The target was the HPt domain-containing protein from Cellulomonas aerilata.

Target sequence: MGVVSGTPELIARLWARFQPLAVQRVGAVGEYVRAGTEGSDAMYEAARQAAHDLVGSLGSYGHPEGSVLAARLEELLGDRPGAMSAAARSEAQTLVASLEQEVGR

Starting nanobody, numbered sequentially along the chain: EVQLVESGGGLVQAGGSLRLFCAASGFTVSDYLIAWLRQAPGKRREWVALIIPGGKTYYADSVKDRFTISRDNAKNTVSLQMNSLKPEDTAIYFCARLQPTAKLLWGQGTQVTVSS

Backbone model:
Amino acid sequence: MGVVSGTPELIARLWARFQPLAVQRVGAVGEYVRAGTEGSDAMYEAARQAAHDLVGSLGSYGHPEGSVLAARLEELLGDRPGAMSAAARSEAQTLVASLEQEVGR
Amino acid sequence: EVQLVESGGGLVQAGGSLRLFCAASGFTVSDYLIAWLRQAPGKRREWVALIIPGGKTYYADSVKDRFTISRDNAKNTVSLQMNSLKPEDTAIYFCARLQPTAKLLWGQGTQVTVSS
């Protein structure tokens, strides 16, 4: 009997465990971005935290381009509620759509 | 035309240092998110470090405290200082610009080989 350990298999198992959280976090960002000027301060705070957490986590679970997208989203959300310009919001919508596809795989 | 050209790769002994450069033409580096990614033989591409227009930097856990990304706006370059190199850092290193379409524009890559 031998114990076989594979890094790709381990990463896949970890991703399966954390994928629902990644989807939830992308959802929190998307909810705020889609709300636009009607987004609450609480939605902003959740979106900022979710974007920040995604930068650190997606690359660890085999989604390196997702971390790049999340970092841009964190920047576009700005440093306070309502900081997103119309142009920033338009780009953020594109990034959210791309992240939704990435994490849904 | 819009281009990214990496340079500075080479062979280095474990524990050594190397500095990579990403030269941009056709755009201003400080206007975009610029990332370094790498791909080792037989492995998936992984992100390494990135810098956003505002200057904030991010690092993958595997390179944190050993690698430093920086931007030189006068030379229109982004660089990656790599210290305490390990054999597992051996890879082709790519510079990439995040486009508004959420796709990455890639350079050609530069080989880094860390010998034991």

Every structure described here, like every gain, loss or neutral effect, was computed rather than measured.

## Variant 1: P53→L and L98→I

The nanobody mutations P53→L in CDR2 and L98→I in CDR3 together gave a predicted loss against the starting design, the initial reference. P53 had rested against target E75, while L98 had lain across target V68, L69 and R72. The variant could not be placed reliably on the target, so its new contacts were unknown. Leucine frees a backbone that proline restrains, and isoleucine moves a branch closer to the main chain, but their effects could not be separated. Neither was kept.

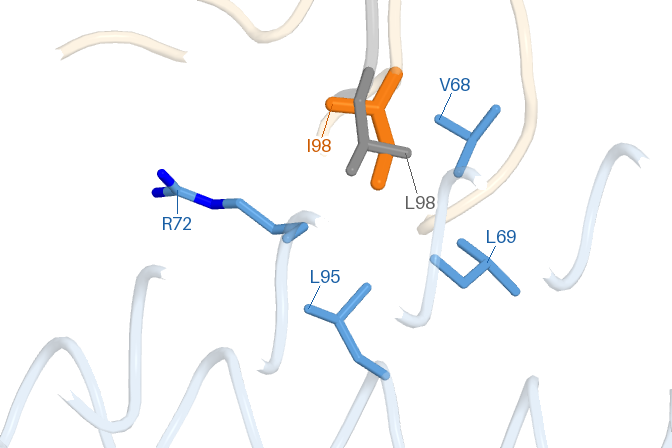
L98→I beside target V68, L69, R72 and L95, with the old side chain in gray, the new one in orange and the target's residues in blue. Throughout, dashed lines are the polar contacts of just the one model drawn; only those that persist from model to model count as bonds in the text.

## Variant 2: I52→R

With I52→R in CDR2, the nanobody was predicted to bind more tightly. Isoleucine had offered only nonpolar contact to target E75. Arginine preserved that contact and added a hydrogen bond to the backbone of target A71, while the backbone of nanobody G54 gained one to E75. A hydrogen-bond donor probably suited this acidic part of the helix better than a hydrocarbon did. The variant became the reference.

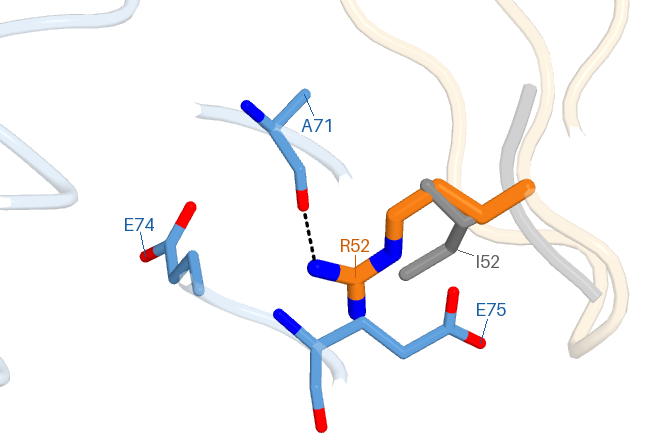
I52→R with target A71, E74 and E75.

## Variant 3: L33→F

L33→F in CDR1 was predicted to be strongly deleterious. The leucine had nestled against target V68, A71 and R72, and with phenylalanine the model found no dependable binding arrangement. Both side chains are hydrophobic, so the likely difficulty was fitting a larger, rigid ring against the helix. L33 was retained.

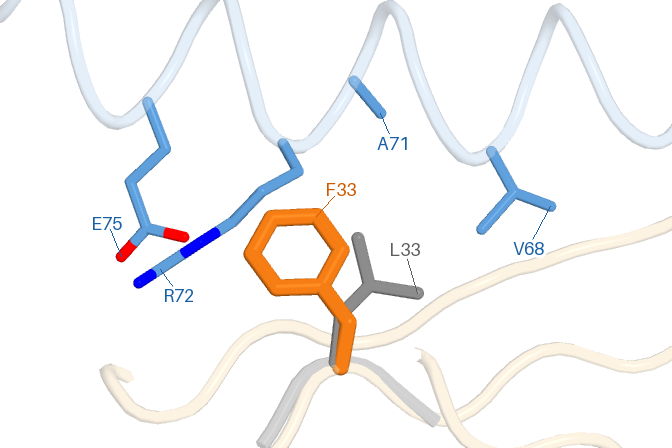
L33→F with target V68, A71, R72 and E75.

## Variant 4: R52→Y

Predicted affinity decreased sharply with R52→Y. Arginine had bonded to the backbone of target A71 and leaned on E75, whereas the tyrosine variant yielded no trustworthy complex to inspect. Tyrosine can also donate a hydrogen bond, but its stiff ring may have been hard to accommodate here. The reference kept R52.

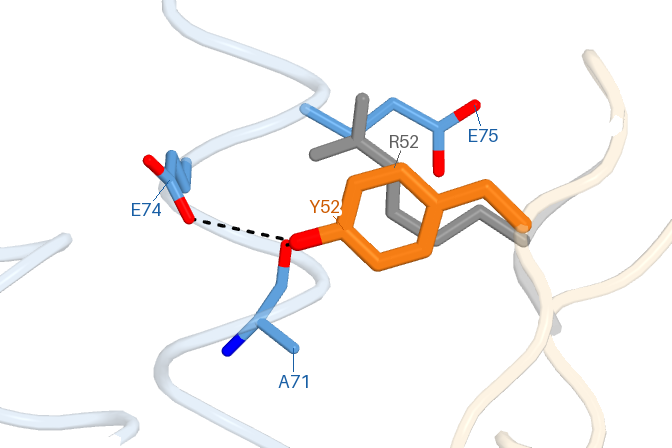
R52→Y with target A71, E74 and E75.

## Variant 5: P100→L

The CDR3 mutation P100→L was predicted to be neutral. Proline had only grazed target E91 and T94, and leucine made fuller contact with E91. Elsewhere, nanobody R44 gained a hydrogen bond to the backbone of target G62 and nanobody Y58 settled against target E74, but R52 lost its bond to target A71. These changes may have offset one another, and extra hydrocarbon beside a glutamate presumably offered little. The mutation was not carried forward.

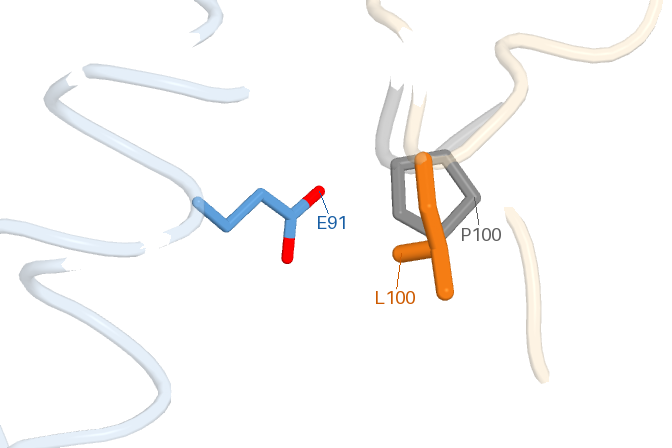
P100→L with target E91.

## Variant 6: R52→I and G54→L

The pair R52→I and G54→L came out far behind in the prediction. In the reference, R52 had hydrogen-bonded to the backbone of target A71, and the G54 backbone to target E75. The variant's placement was too uncertain to read. Since the starting design had formed a modelled interface with I52, suspicion fell on L54, which may have crowded the site or disturbed a loop shape that needed glycine. Both mutations were dropped.

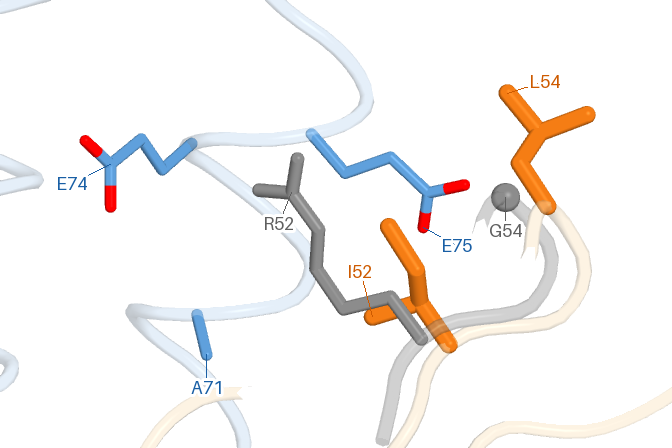
R52→I and G54→L with target A71, E74 and E75.

## Variant 7: L98→Y

L98→Y was predicted to make the nanobody bind more weakly. Tyrosine still met target L69 and R72, reached L95 and E91, and hydrogen-bonded to E91, but it gave up leucine's contact with V68. Nanobody L37, W47 and Y58 picked up contacts, while CDR2 lost the R52 bond to target A71, the G54 bond to target E75 and the contact of Y58 with A71. The larger ring seemed to have shifted the binder, extending its reach locally at a cost elsewhere. L98 stayed.

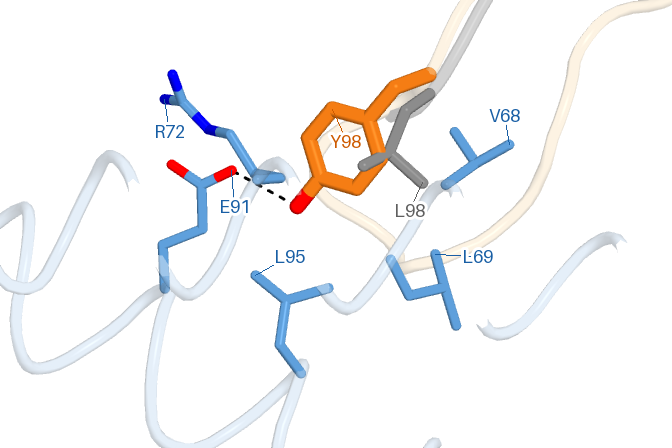
L98→Y with target V68, L69, R72, E91 and L95.

## Variant 8: P100→K

P100→K produced a predicted gain. Where proline had hardly reached target E91 and T94, lysine formed a salt bridge with E91. It also came near the positively charged target R72, but the attraction apparently outweighed that repulsion. As leucine had contacted E91 without benefit, complementary charge was the likelier explanation than added size. This variant, carrying R52 and K100, became the reference.

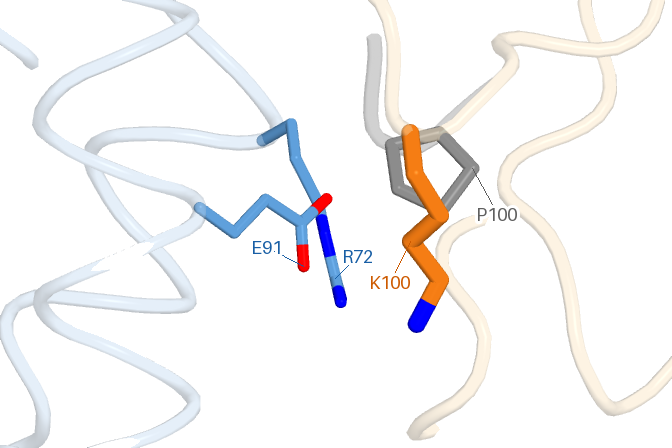
P100→K with target R72 and E91.

## Variant 9: R52→Y and L98→V

Combining R52→Y with L98→V led to a large predicted loss. Tyrosine kept the bond to the backbone of target A71, lay against A71 and E75, and added a hydrogen bond to E74. It could not replace the salt bridge that R52 made with E75 in this reference. Valine touched the same target residues as leucine had.

Farther away, nanobody L33 lost contact with target V68 and R72, and nanobody W47 lost its hydrogen bond to target S67, although nanobody L37 and L104 gained contacts. Tyrosine had already fared badly alone, but valine's share remained unknown. The reference was unchanged.

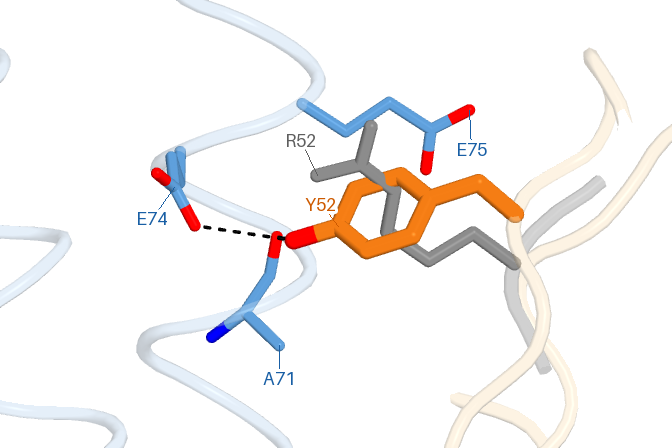
R52→Y with target A71, E74 and E75.

## Variant 10: A102→G

A102→G in CDR3 left predicted affinity essentially unchanged. The alanine methyl group had sat against target L95, while glycine merely brushed L69, L95 and S98. In exchange, the backbone of nanobody T101 hydrogen-bonded to target S98, and K100 drew against target E91. A small hydrophobic contact seemed to have been traded for a closer fit of the loop. The reference kept A102.

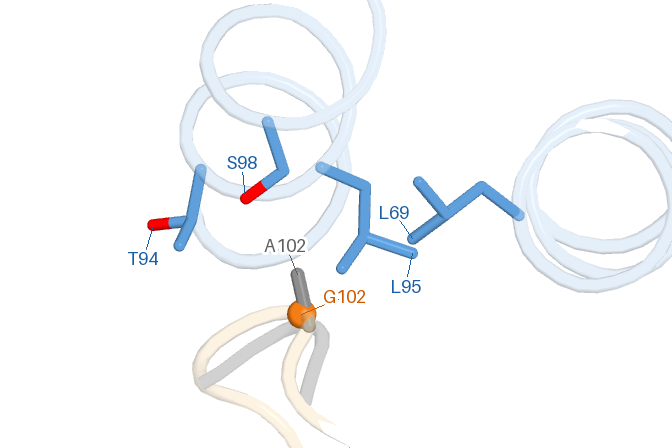
A102→G with target L69, T94, L95 and S98.

## Variant 11: Y58→K

The CDR2 mutation Y58→K came out behind in the prediction. Tyrosine had covered target V55 and A71 and hydrogen-bonded to E74. Lysine still reached V55 and formed a salt bridge with E74, but it left A71, and nanobody L33 and L50 both lost contact with target V68. The new charge pair apparently could not make up for the ring's broad packing surface. Y58 was retained.

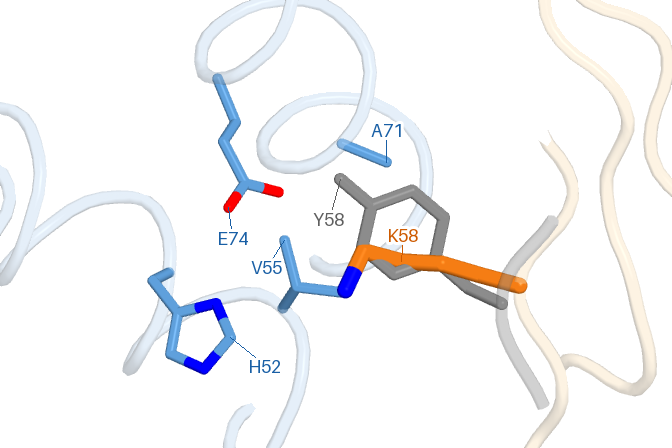
Y58→K with target H52, V55, A71 and E74.

## Variant 12: P53→F

For P53→F, predicted affinity decreased steeply. Proline and phenylalanine both only skimmed target R72 and E75, so the local contacts did not explain the result. Across the interface, nanobody L37, R44 and L104 gained contacts, but L33 left target V68, Y58 left target A71, and W47 lost its bond to target S67. Proline may have mattered mainly for holding CDR2 in shape, and it was kept.

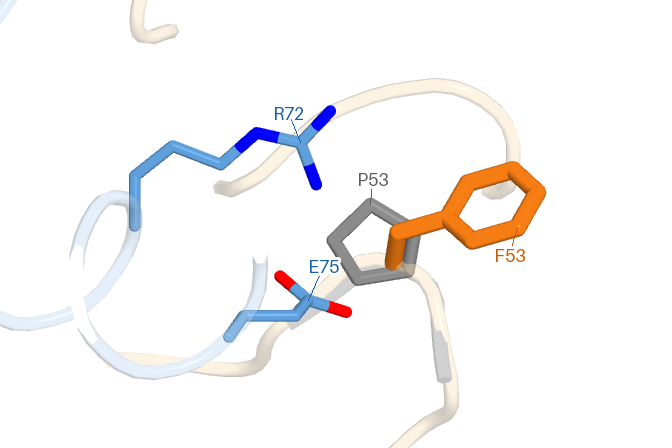
P53→F with target R72 and E75.

## Variant 13: A102→S

A102→S was predicted to be highly deleterious. Alanine had contacted target L95, and no reliable complex emerged with serine. Given that glycine was tolerated, the added hydroxyl was the probable cause, since it would be costly to bury beside a leucine without a bonding partner. The mutation was discarded.

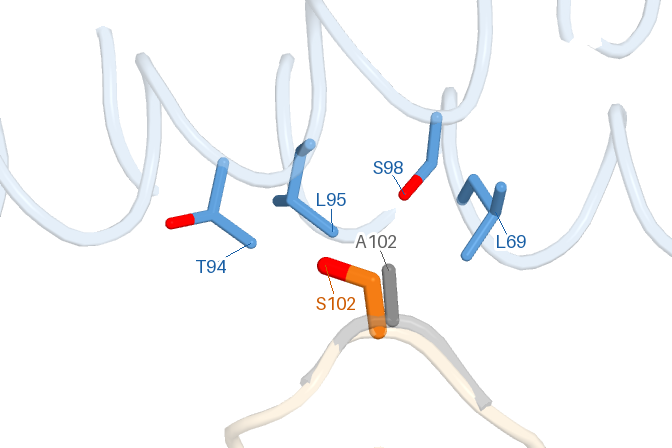
A102→S with target L69, T94, L95 and S98.

## Variant 14: A102→T

With A102→T, the nanobody was predicted to bind much more weakly. Its position on the target was again unresolved, so nothing showed whether alanine's contact with target L95 survived. Threonine brings both a hydroxyl and a branch, and the result fitted a tight, nonpolar site with little room beyond a methyl group. A102 remained.

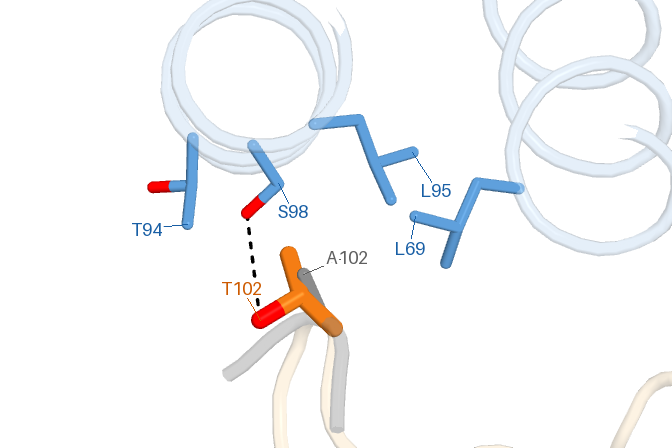
A102→T with target L69, T94, L95 and S98.

## Variant 15: R52→D and K100→P

R52→D together with K100→P gave a large predicted loss. The mutations removed the side chains that had formed salt bridges with target E75 and E91, and the variant had no credible docked structure. Proline at 100 had been compatible with earlier modelled complexes, so the aspartate plausibly added a penalty by placing negative charge near target E74 and E75. Neither mutation was adopted.

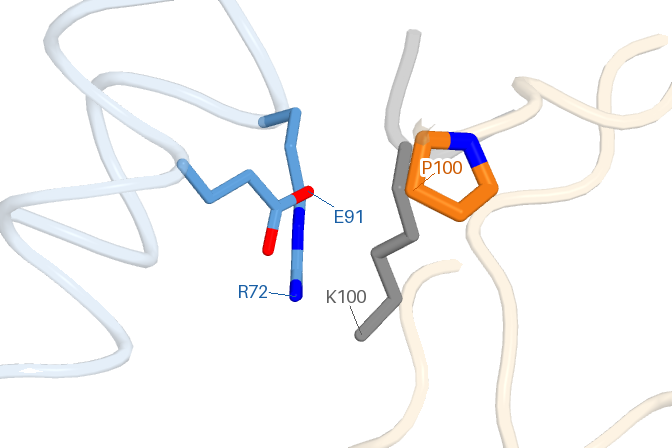
K100→P with target R72 and E91, the variant laid onto the earlier design's pose.

## Variant 16: R52→T and A102→G

The combination of R52→T and A102→G came out far ahead in the prediction. Threonine gave up arginine's salt bridge with target E75 and its bond to the A71 backbone, but it sat against E75 and hydrogen-bonded to it. Glycine again only brushed target L69, L95 and S98, and the T101 backbone again bonded to target S98. Nanobody L33 lost its contact with target A71.

Because A102→G alone had been neutral, the gain pointed to T52, though it might have depended on the glycine. A compact donor may have satisfied E75 without the cost of immobilizing a long side chain. Both mutations entered the reference.

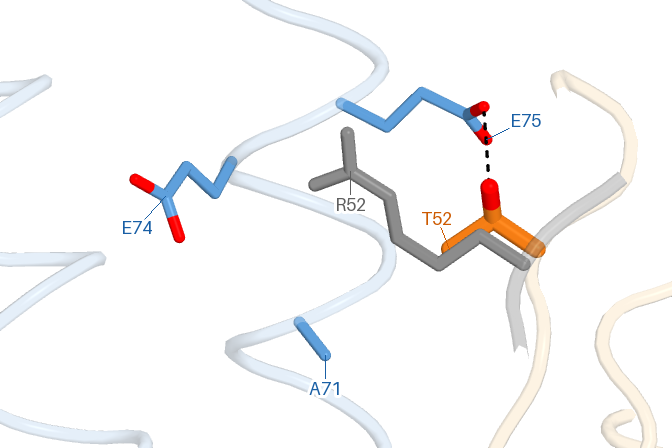
R52→T with target A71, E74 and E75.

## Variant 17: L98→Q

Predicted affinity fell sharply with L98→Q. Leucine had bridged target V68, L69 and R72, and the glutamine variant could not be positioned with confidence. A polar amide was probably a poor match for the largely hydrophobic surface at V68 and L69. L98 was retained.

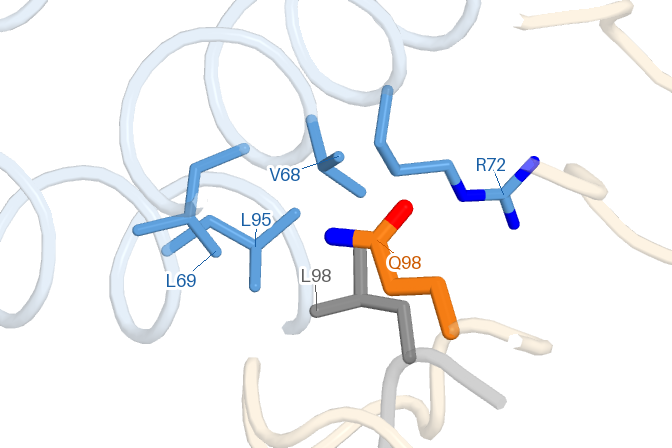
L98→Q with target V68, L69, R72 and L95.

## Final design and target preferences

Variant 16 was the best design overall. It carried I52→T, P100→K and A102→G, had a confidently modelled interface, and was predicted to bind far more tightly than the starting nanobody.

Final sequence: EVQLVESGGGLVQAGGSLRLFCAASGFTVSDYLIAWLRQAPGKRREWVALITPGGKTYYADSVKDRFTISRDNAKNTVSLQMNSLKPEDTAIYFCARLQKTGKLLWGQGTQVTVSS

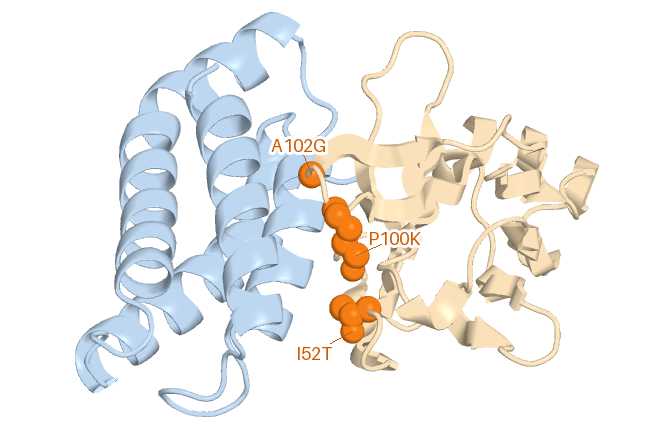
The whole final complex, with the target in pale blue, the nanobody in pale orange and the side chains that differ from the start as orange spheres.

The predictions favored leucines at nanobody positions 33 and 98, covering the target patch formed by V68, L69 and R72. Aromatic replacements at either position, and glutamine at 98, were unfavorable. Nanobody Y58 suited target V55, A71 and E74 better than lysine did, even with a salt bridge on offer. Nanobody W47 against target V55, P64 and S67, L50 against V68 and A71, and R45 and L104 at E65 also supported the modelled interface, though none was varied.

Around that core, the predictions favored polar partners for the target's glutamates: a small hydrogen-bond donor such as threonine at nanobody position 52 for E75, and lysine at 100 for E91. They also favored keeping P53 and G54 in CDR2, and glycine or alanine at 102 beside target L95. The substitutions to avoid were bulky side chains at 53 and 54, tyrosine and probably aspartate at 52, and serine or threonine at 102.